# Tuning a minibinder against an NlpC/P60 domain-containing protein

The target is an NlpC/P60 domain-containing protein.

Target sequence: MLRKTIILLLFFAITACGPGKKRRTYSKTRTVTVEGSNTDTSPKPKSKKEGRKNAKANRIISTALTYSGTRYKYGGTTKKGMDCSGLVYVSLKENDIMFPRTSYQMALEGEKIQIARVEKGDLLFFKTSKTGKRINHVGLVVDVKGNDIKFIHATTSRGVLVSSLREGYWNSAFVKAMRIL

Starting binder sequence: QRERDYRTMESLLDQLTDLQDQYDDAEAAGDTELAARLREQIKNMPKTLEAFNAYMDAAEEAAQQ

In silico complex, binder last:
């Protein structure tokens, strides 16, 4: 009964390595090929569209918060253990949004957002290696009050928790914010 | 004990990041032999990290006995 979970963990490890799955080849293919009505996006009611974005962001944040306290586990996406991109991945997947599995690939998606314009639902990307150049950590913005940006993420030492971008470690590791909703 | 294990996990993750950076640099420099060696090391890092997952799980179970 419980031995089947070991097989699922192997799946996660394989997808985490995915060098070929990070190809840009199918990023936007679907959205670009929408026939006919191209950029002249009709002036949709902005309040209705904005309301749907807010509701979706809130659902994803609520999903992510249910994982608070989950221990860190490389390749994990469940309450038995999560890594940083695993938390974001599963929170989006449970809300019907497919997204890349690694923080490096996630950082290539969406629109770059200046820190002063960060909102709930945006993703924050970090470089935690002292000598590295590569983005290797990600968090999901759960609250913004003034210039205090709070995000949920999976850490090696404390598992899944909410941190503030004002914390010196995370502030200095911060690279960029991306909006995907 | 537990803190040391978390620092080890963090160190392994940093090593993976450093290998990936070195691979990018080797590719940009056209050093195909170094890139191939680094790609093999990178490919093996998930196995090491998964083994450390199992170690941490076992250590946690033993501490609860």
């Amino acid at each position: 009964m419980l031995r089947k979970t070991i097989i699922l963990l192997l799946f996660f490890a394989i997808t985490a390595c995915g060098p070929g799955k990070k190809r840009r080849t199918y990023s936007k293919t679907r959205t670009v090929t929408v026939e006919g009505s191209n950029t002249d996006t009709s002036p949709k009611p902005k309040s209705k569209k904005e309301g749907r974005k807010n509701a979706k962001a809130n659902r994803i944040i609520s999903t992510a918060l249910t994982y608070s306290g989950t221990r860190y586990k490389y390749g994990g996406t469940t309450k038995k253990g999560m890594d940083c991109s695993g938390l974001v991945y599963v929170s989006l997947k449970e809300n019907d949004i497919m997204f890349p599995r690694t923080s490096y690939q996630m950082a290539l998606e969406g629109e770059k957002i200046q820190i002063a314009r960060v909102e709930k639902g945006d993703l924050l990307f970090f470089k935690t290696s002292k000598t590295g150049k590569r983005i290797n950590h990600v968090g999901l913005v759960v609250d913004v009050k003034g210039n205090d940006i709070k995000f949920i993420h999976a850490t090696t030492s404390r598992g899944v928790l909410v941190s503030s971008l004002r914390e010196g470690y995370w502030n200095s590791a911060f690279v960029k914010a991306m909006r995907i909703l | 004990q537990r803190e040391r294990d978390y620092r080890t996990m963090e160190s392994l993750l940093d090593q993976l990041t450093d290998l990936q950076d070195q691979y990018d640099d080797a590719e940009a420099a056209g050093d195909t032999e170094l890139a191939a060696r680094l790609r093999e090391q990178i490919k093996n890092m998930p196995k090491t990290l998964e083994a450390f997952n199992a170690y941490m799980d076992a250590a946690e179970e033993a501490a609860q006995q």

Every structure and every change in binding described here is a computer prediction rather than a laboratory observation.

## The acidic end of helix 1

What happens when the binder's Asp21, on helix 1, is swapped to Phe?

Predicted affinity is lower, and the starting design remains the running best. Asp21 lies against the target's Gly132 and Lys133 and hydrogen bonds to the backbone of Lys133 and Arg134. With Phe there, the binder cannot be placed reliably on the target, so its new contacts are unknown. A bulky ring cannot replace those hydrogen bonds, which is a likely cause of the loss.

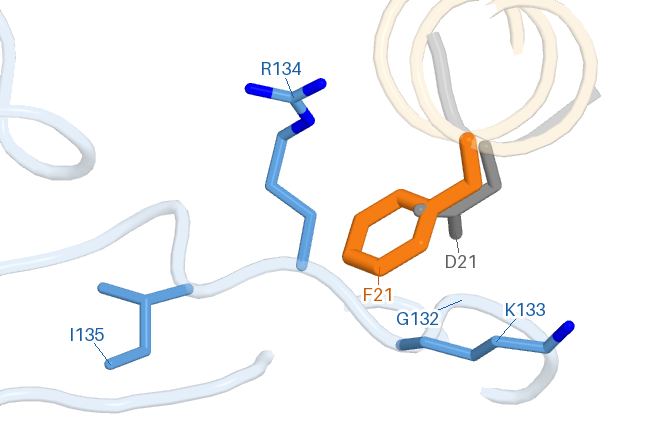
Asp21 to Phe, overlaid on the earlier pose, with the old side chain in gray, the new one in orange and the target's Gly132, Lys133, Arg134 and Ile135 in blue. Each close-up shows one of several predicted models, with close polar atoms joined by dashes; only those that persist from model to model count as bonds in the text.

One turn further along the helix, what does Asp25 to Gln do?

It greatly reduces predicted binding. Asp25 forms a salt bridge with the target's Lys133, whereas the variant has no dependable bound structure. Gln is still polar but is longer and uncharged, which suggests that polarity alone is not enough opposite this lysine.

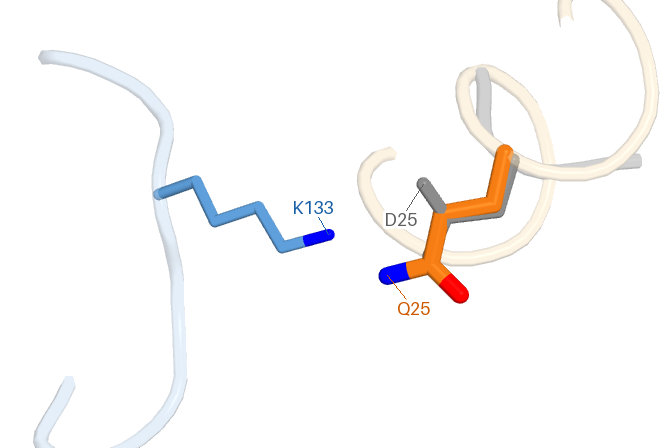
Asp25 to Gln, overlaid on the earlier pose, beside the target's Lys133.

How does the starting design respond to Asp21 to Lys?

Predicted affinity is much lower. The short carboxylate that bonded to the backbone of the target's Lys133 and Arg134 is gone, and no trustworthy binding arrangement emerges. Lys cannot accept hydrogen bonds from backbone NH groups, and its positive charge is probably repelled by those basic residues.

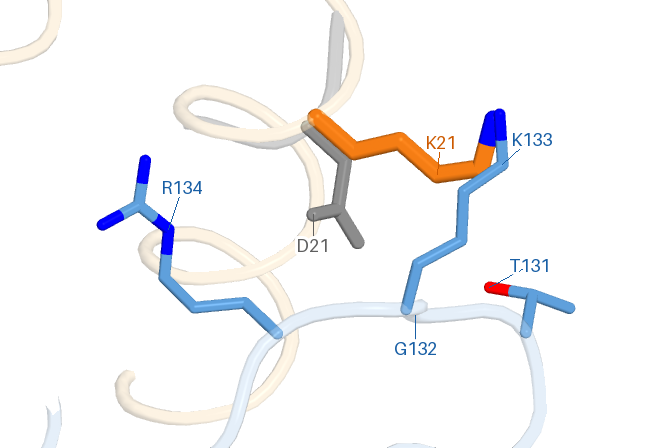
Asp21 to Lys, overlaid on the earlier pose, with the target's Thr131, Gly132, Lys133 and Arg134.

## The rim of the interface

On the binder's helix 2, what is the effect of Glu50 to Leu?

Predicted binding is reduced. Glu50 only grazes the target's Tyr74, and the Leu variant's position on the target is uncertain. So faint an original contact does not explain the loss.

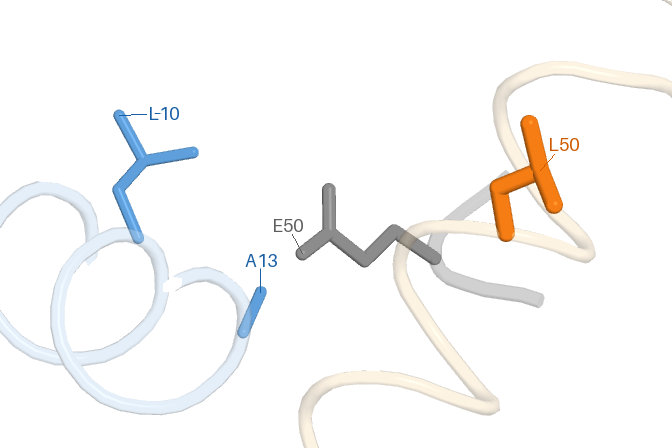
Glu50 to Leu, overlaid on the earlier pose, with the target's Leu10 and Ala13.

What if Asp14 to Pro in helix 1 is combined with Pro46 to Leu in helix 2?

The pair lowers predicted affinity. In the starting design, Asp14 brushes the target's Thr128 and Ser129, and Pro46 just reaches the target's Tyr74. The variant yields no reliable complex to compare. Proline lacks the backbone NH that a helix needs, so it may distort the middle of helix 1, but the effects of the two swaps cannot be separated.

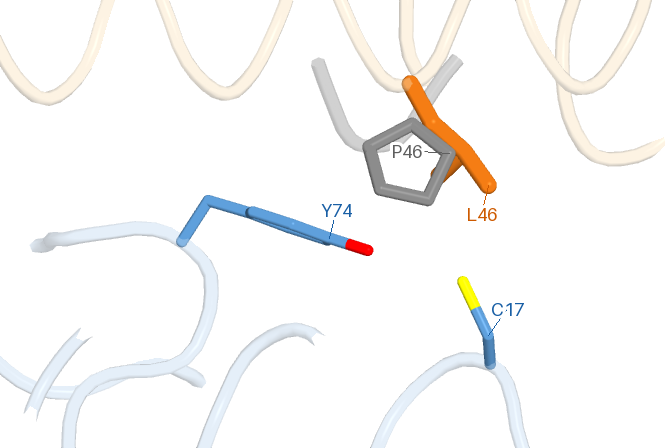
Pro46 to Leu, overlaid on the earlier pose, with the target's Cys17 and Tyr74.

Near the start of helix 1, what comes of Tyr6 to Asp?

Predicted affinity is much higher, and this variant becomes the running best. Tyr6 rests against the target's Thr156 and Ser157, while the smaller Asp touches only Ser157. The direct contacts therefore do not account for the gain. One possibility is electrostatic: the binder's Arg2 starts out close to the target's Arg71, and an acid one turn from Arg2 might ease that repulsion.

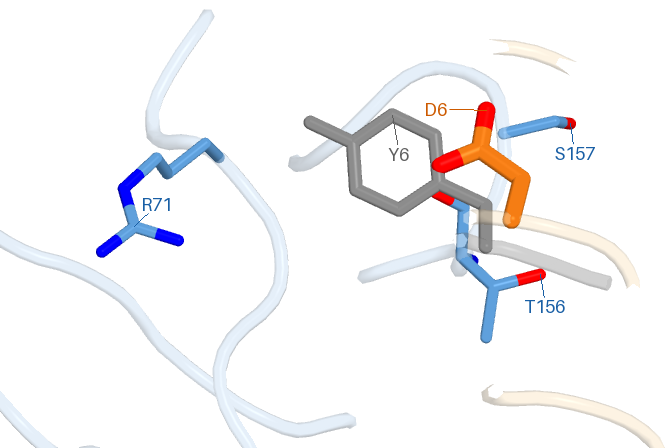
Tyr6 to Asp, with the target's Arg71, Thr156 and Ser157.

## Across from the target's Tyr74 and Arg134 loops

With Asp6 carried forward, how do Asp21 to Leu in helix 1 and Asn53 to Gln in helix 2 fare together?

Predicted binding is sharply reduced. In the running best, Asp21 hydrogen bonds to the backbone of the target's Lys133 and Arg134. The binder's Asn53 fits against the target's Lys73 and Tyr74 and bonds to the Tyr74 backbone. The variant cannot be positioned with confidence. Leu has no hydrogen-bonding side chain and Gln pushes the amide further out, so either swap could be responsible.

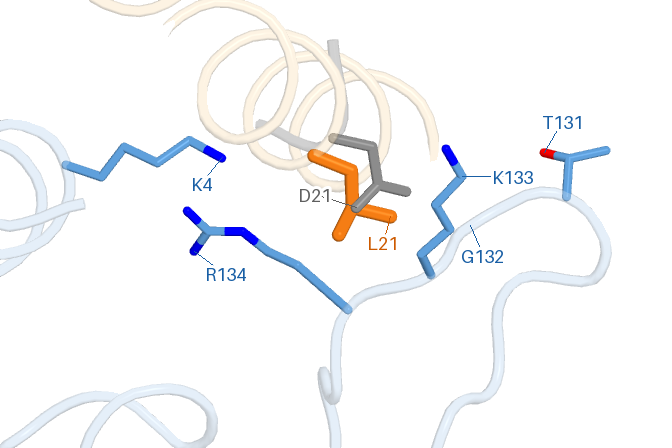
Asp21 to Leu, overlaid on the earlier pose, with the target's Lys4 and Thr131 through Arg134.

What follows from Asp57 to Ala, on helix 2?

The result is a much lower predicted affinity. Asp57 makes a salt bridge with the target's Lys73, and the Ala variant has no well-defined place on the target. Alanine generally suits a helix, so the missing charge pair is a more plausible cause than damage to the binder's fold.

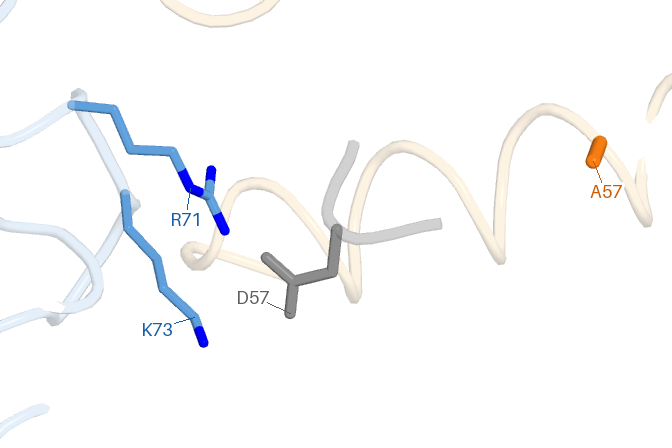
Asp57 to Ala, overlaid on the earlier pose, with the target's Arg71 and Lys73.

How does helix 1 take Asp18 to Tyr together with Gln20 to Leu?

Predicted binding is improved, and both swaps join Asp6 in the running best. Asp18 bonds to the target's Ser129 in the starting design but has no steady partner by this stage, whereas Tyr18 leans on the target's Thr131. Leu20 keeps the contact that Gln20 makes with the target's Arg134, and its backbone now hydrogen bonds to that residue.

The binder also shifts, and its unchanged Asp14 gains hydrogen bonds to the target's Ser129, Thr131 and the backbone of Lys130. Part of the benefit may thus come from a better seating of helix 1 along this loop. Neither swap can be credited alone.

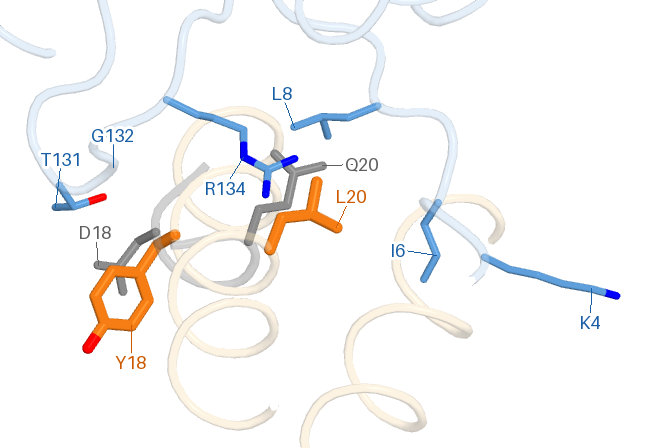
Asp18 to Tyr and Gln20 to Leu, with target residues including Thr131, Gly132 and Arg134.

## The two ends of helix 2

Early in helix 2, what does Pro46 to Glu bring?

Predicted affinity is higher, so Glu46 is carried into the running best. Pro46 makes only glancing contact with the target's Tyr74, while Glu46 lies against Phe12, in a target helix. The pose shifts as well. The binder's Asp14 settles against the target's Thr131, although Thr17 leaves the target's Gly132 and Asp21 gives up its bond to the backbone of the target's Arg134.

The longer reach of Glu, or a more regular helix without proline, may help. The earlier Leu46 variant also removes this proline and has lower predicted affinity, but it carries Pro14 too, so it cannot test either idea.

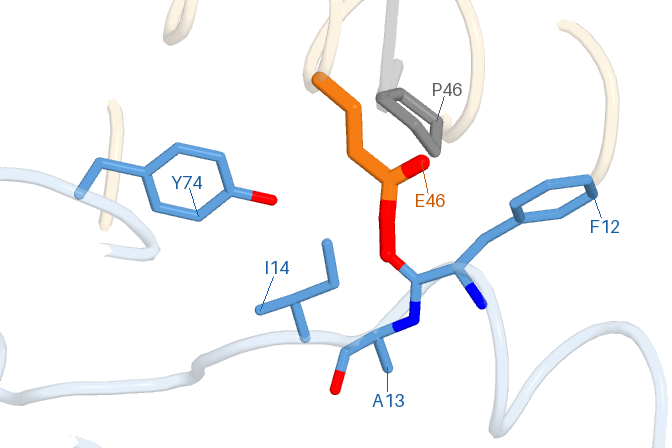
Pro46 to Glu, with the target's Phe12, Ala13, Ile14 and Tyr74.

Toward the other end of that helix, what about Asp57 to Trp?

This swap reduces predicted binding. The salt bridge to the target's Lys73 gives way to contacts between the Trp and the target's Arg71 and Lys80. Elsewhere, the binder's Met9 loses touch with the target's Tyr74. Taken with the Ala variant, this suggests that position 57 needs its negative charge, and that added surface does not make up for it.

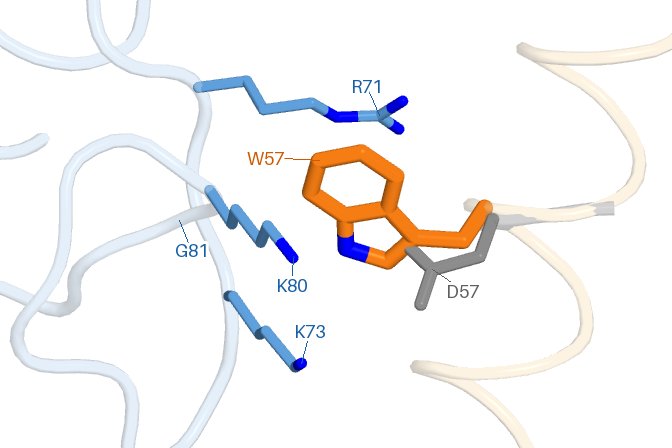
Asp57 to Trp, with the target's Arg71, Lys73, Lys80 and Gly81.

## Polar side chains along both helices

What results from Glu10 to His paired with Asp24 to Ile, both on helix 1?

Predicted affinity is far lower than for the running best. Glu10 sits against the target's Pro19 and Thr156 and hydrogen bonds to Thr156, which His10 scarcely reaches. Ile24 still touches the target's Arg134 but cannot keep the salt bridge made by Asp24.

That arginine finds other partners in the binder, a salt bridge with Asp25 and a hydrogen bond with the Asp21 backbone. Meanwhile the binder's Asp14 loses its hold on the target's Thr131 and the Lys130 backbone. The lost polar contacts appear to outweigh the new ones, though each swap's share is unknown.

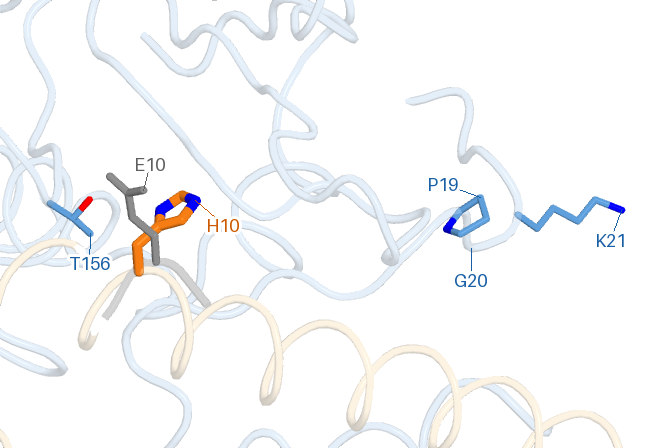
Glu10 to His, with the target's Pro19, Gly20, Lys21 and Thr156.

In the middle of helix 2, how do Glu50 to Ile and Asn53 to Gln act in combination?

Together they strongly reduce predicted binding. Ile50, like Glu50, only skims the target's Tyr74. Gln53 keeps the contact with the target's Lys73 and the hydrogen bond to the Tyr74 backbone, but it no longer nestles against Tyr74 as Asn does. The binder moves: its Glu46 gains a hydrogen bond to Tyr74, while its Met9 comes away from the target's Tyr72 and Tyr74.

Looser packing around these tyrosines is a plausible cause. Both variants containing Gln53 lose heavily, but neither isolates it, and a hydrophobic swap at position 50 is already unfavorable alone.

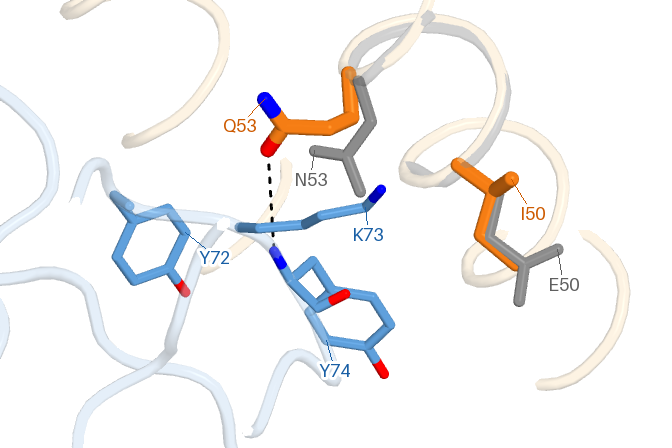
Glu50 to Ile and Asn53 to Gln, with the earlier binder overlaid on the new pose, beside the target's Tyr72, Lys73 and Tyr74.

Back on helix 1, what is the outcome of Asp21 to Asn?

Predicted affinity is much lower. In the running best, Asp21 touches the target's Gly132, Lys133 and Arg134, bonds to the Lys133 backbone and forms a salt bridge with Arg134. Asn21 stays against Gly132 and Lys133 and bonds to the target backbone at Thr131, Lys133 and Arg134, but the salt bridge is gone. The pose shifts, and the binder's Asp14 parts from the target's Ser129 and the Lys130 backbone.

Asn is nearly the size of Asp and hydrogen bonds well here, so charge is probably what matters. That reading also fits Phe, Lys and Leu at this position, none of which is acidic.

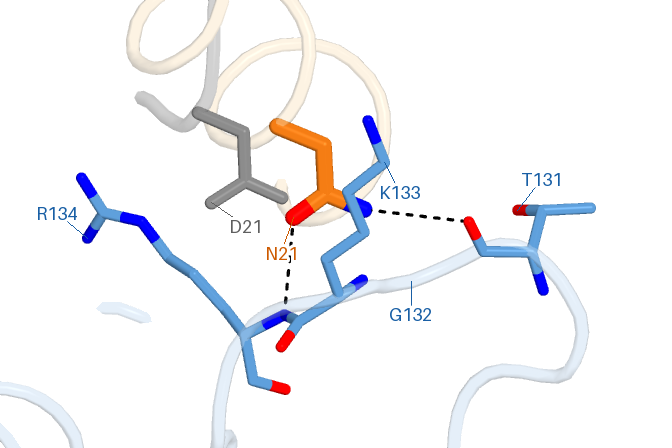
Asp21 to Asn, with the target's Thr131, Gly132, Lys133 and Arg134.

What happens with Glu27 to Ile in helix 1 alongside Asp57 to Pro in helix 2?

Predicted binding is greatly reduced. Glu27 has a marginal contact with the target's Thr5, and Asp57 has its salt bridge with the target's Lys73. Neither replacement keeps a steady contact. The binder's Thr17 regains the target's Gly132, but Met9 slips off the target's Tyr74. Loss of the salt bridge fits the other position 57 variants, and proline may also bend the helix, though a contribution from Ile27 cannot be excluded.

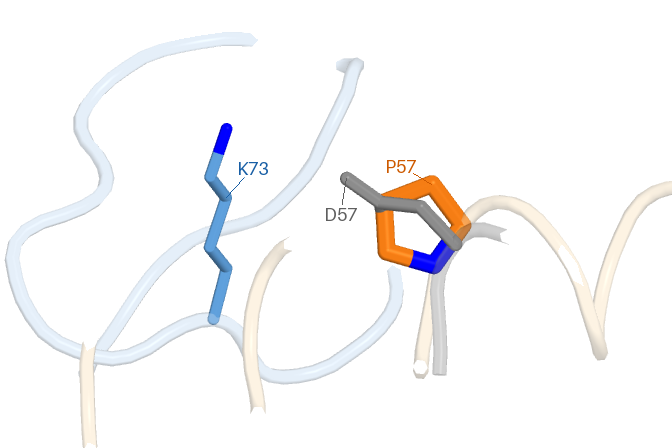
Asp57 to Pro, beside the target's Lys73.

## The whole interface

The best design overall carries Tyr6 to Asp, Asp18 to Tyr, Gln20 to Leu and Pro46 to Glu. Its predicted affinity is much higher than that of the starting design, and its interface is modelled with confidence.

Final binder sequence: QRERDDRTMESLLDQLTYLLDQYDDAEAAGDTELAARLREQIKNMEKTLEAFNAYMDAAEEAAQQ

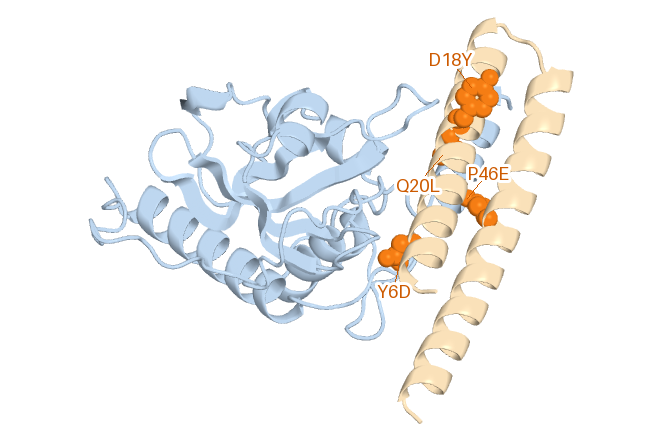
The final complex, with the target in pale blue, the binder in pale orange and the side chains that differ from the start as orange spheres.

The predictions favor a binder that meets this target's basic loops with acids. The clearest cases, each supported by single swaps, are Asp21 by the target's Lys133 and Arg134, Asp25 by its Lys133, and Asp57 by its Lys73. The modelled contacts also favor Asp24 by the target's Arg134, Glu10 by its Thr156, and Asp14 along its Ser129 to Thr131 stretch, though these are changed only in pairs.

Nonpolar side chains fill out the modelled interface. The binder's Met9, Leu13, Leu16 and Leu49 gather around the target's Tyr72 and Tyr74, with the short amide of Asn53 bonding to the target backbone alongside. The binder's Leu20, Tyr23 and Ile42 cover the target's Leu9. At the edges, the predictions prefer Asp to Tyr at position 6, Glu to Pro at position 46, and Tyr18 and Leu20 as a pair.

They disfavor neutralizing or reversing the key acids, even with a similar amide, and trading a salt bridge for bulk. Hydrophobic residues at position 50 also fare poorly, as do the paired swaps that lengthen Asn53 or place proline within a helix.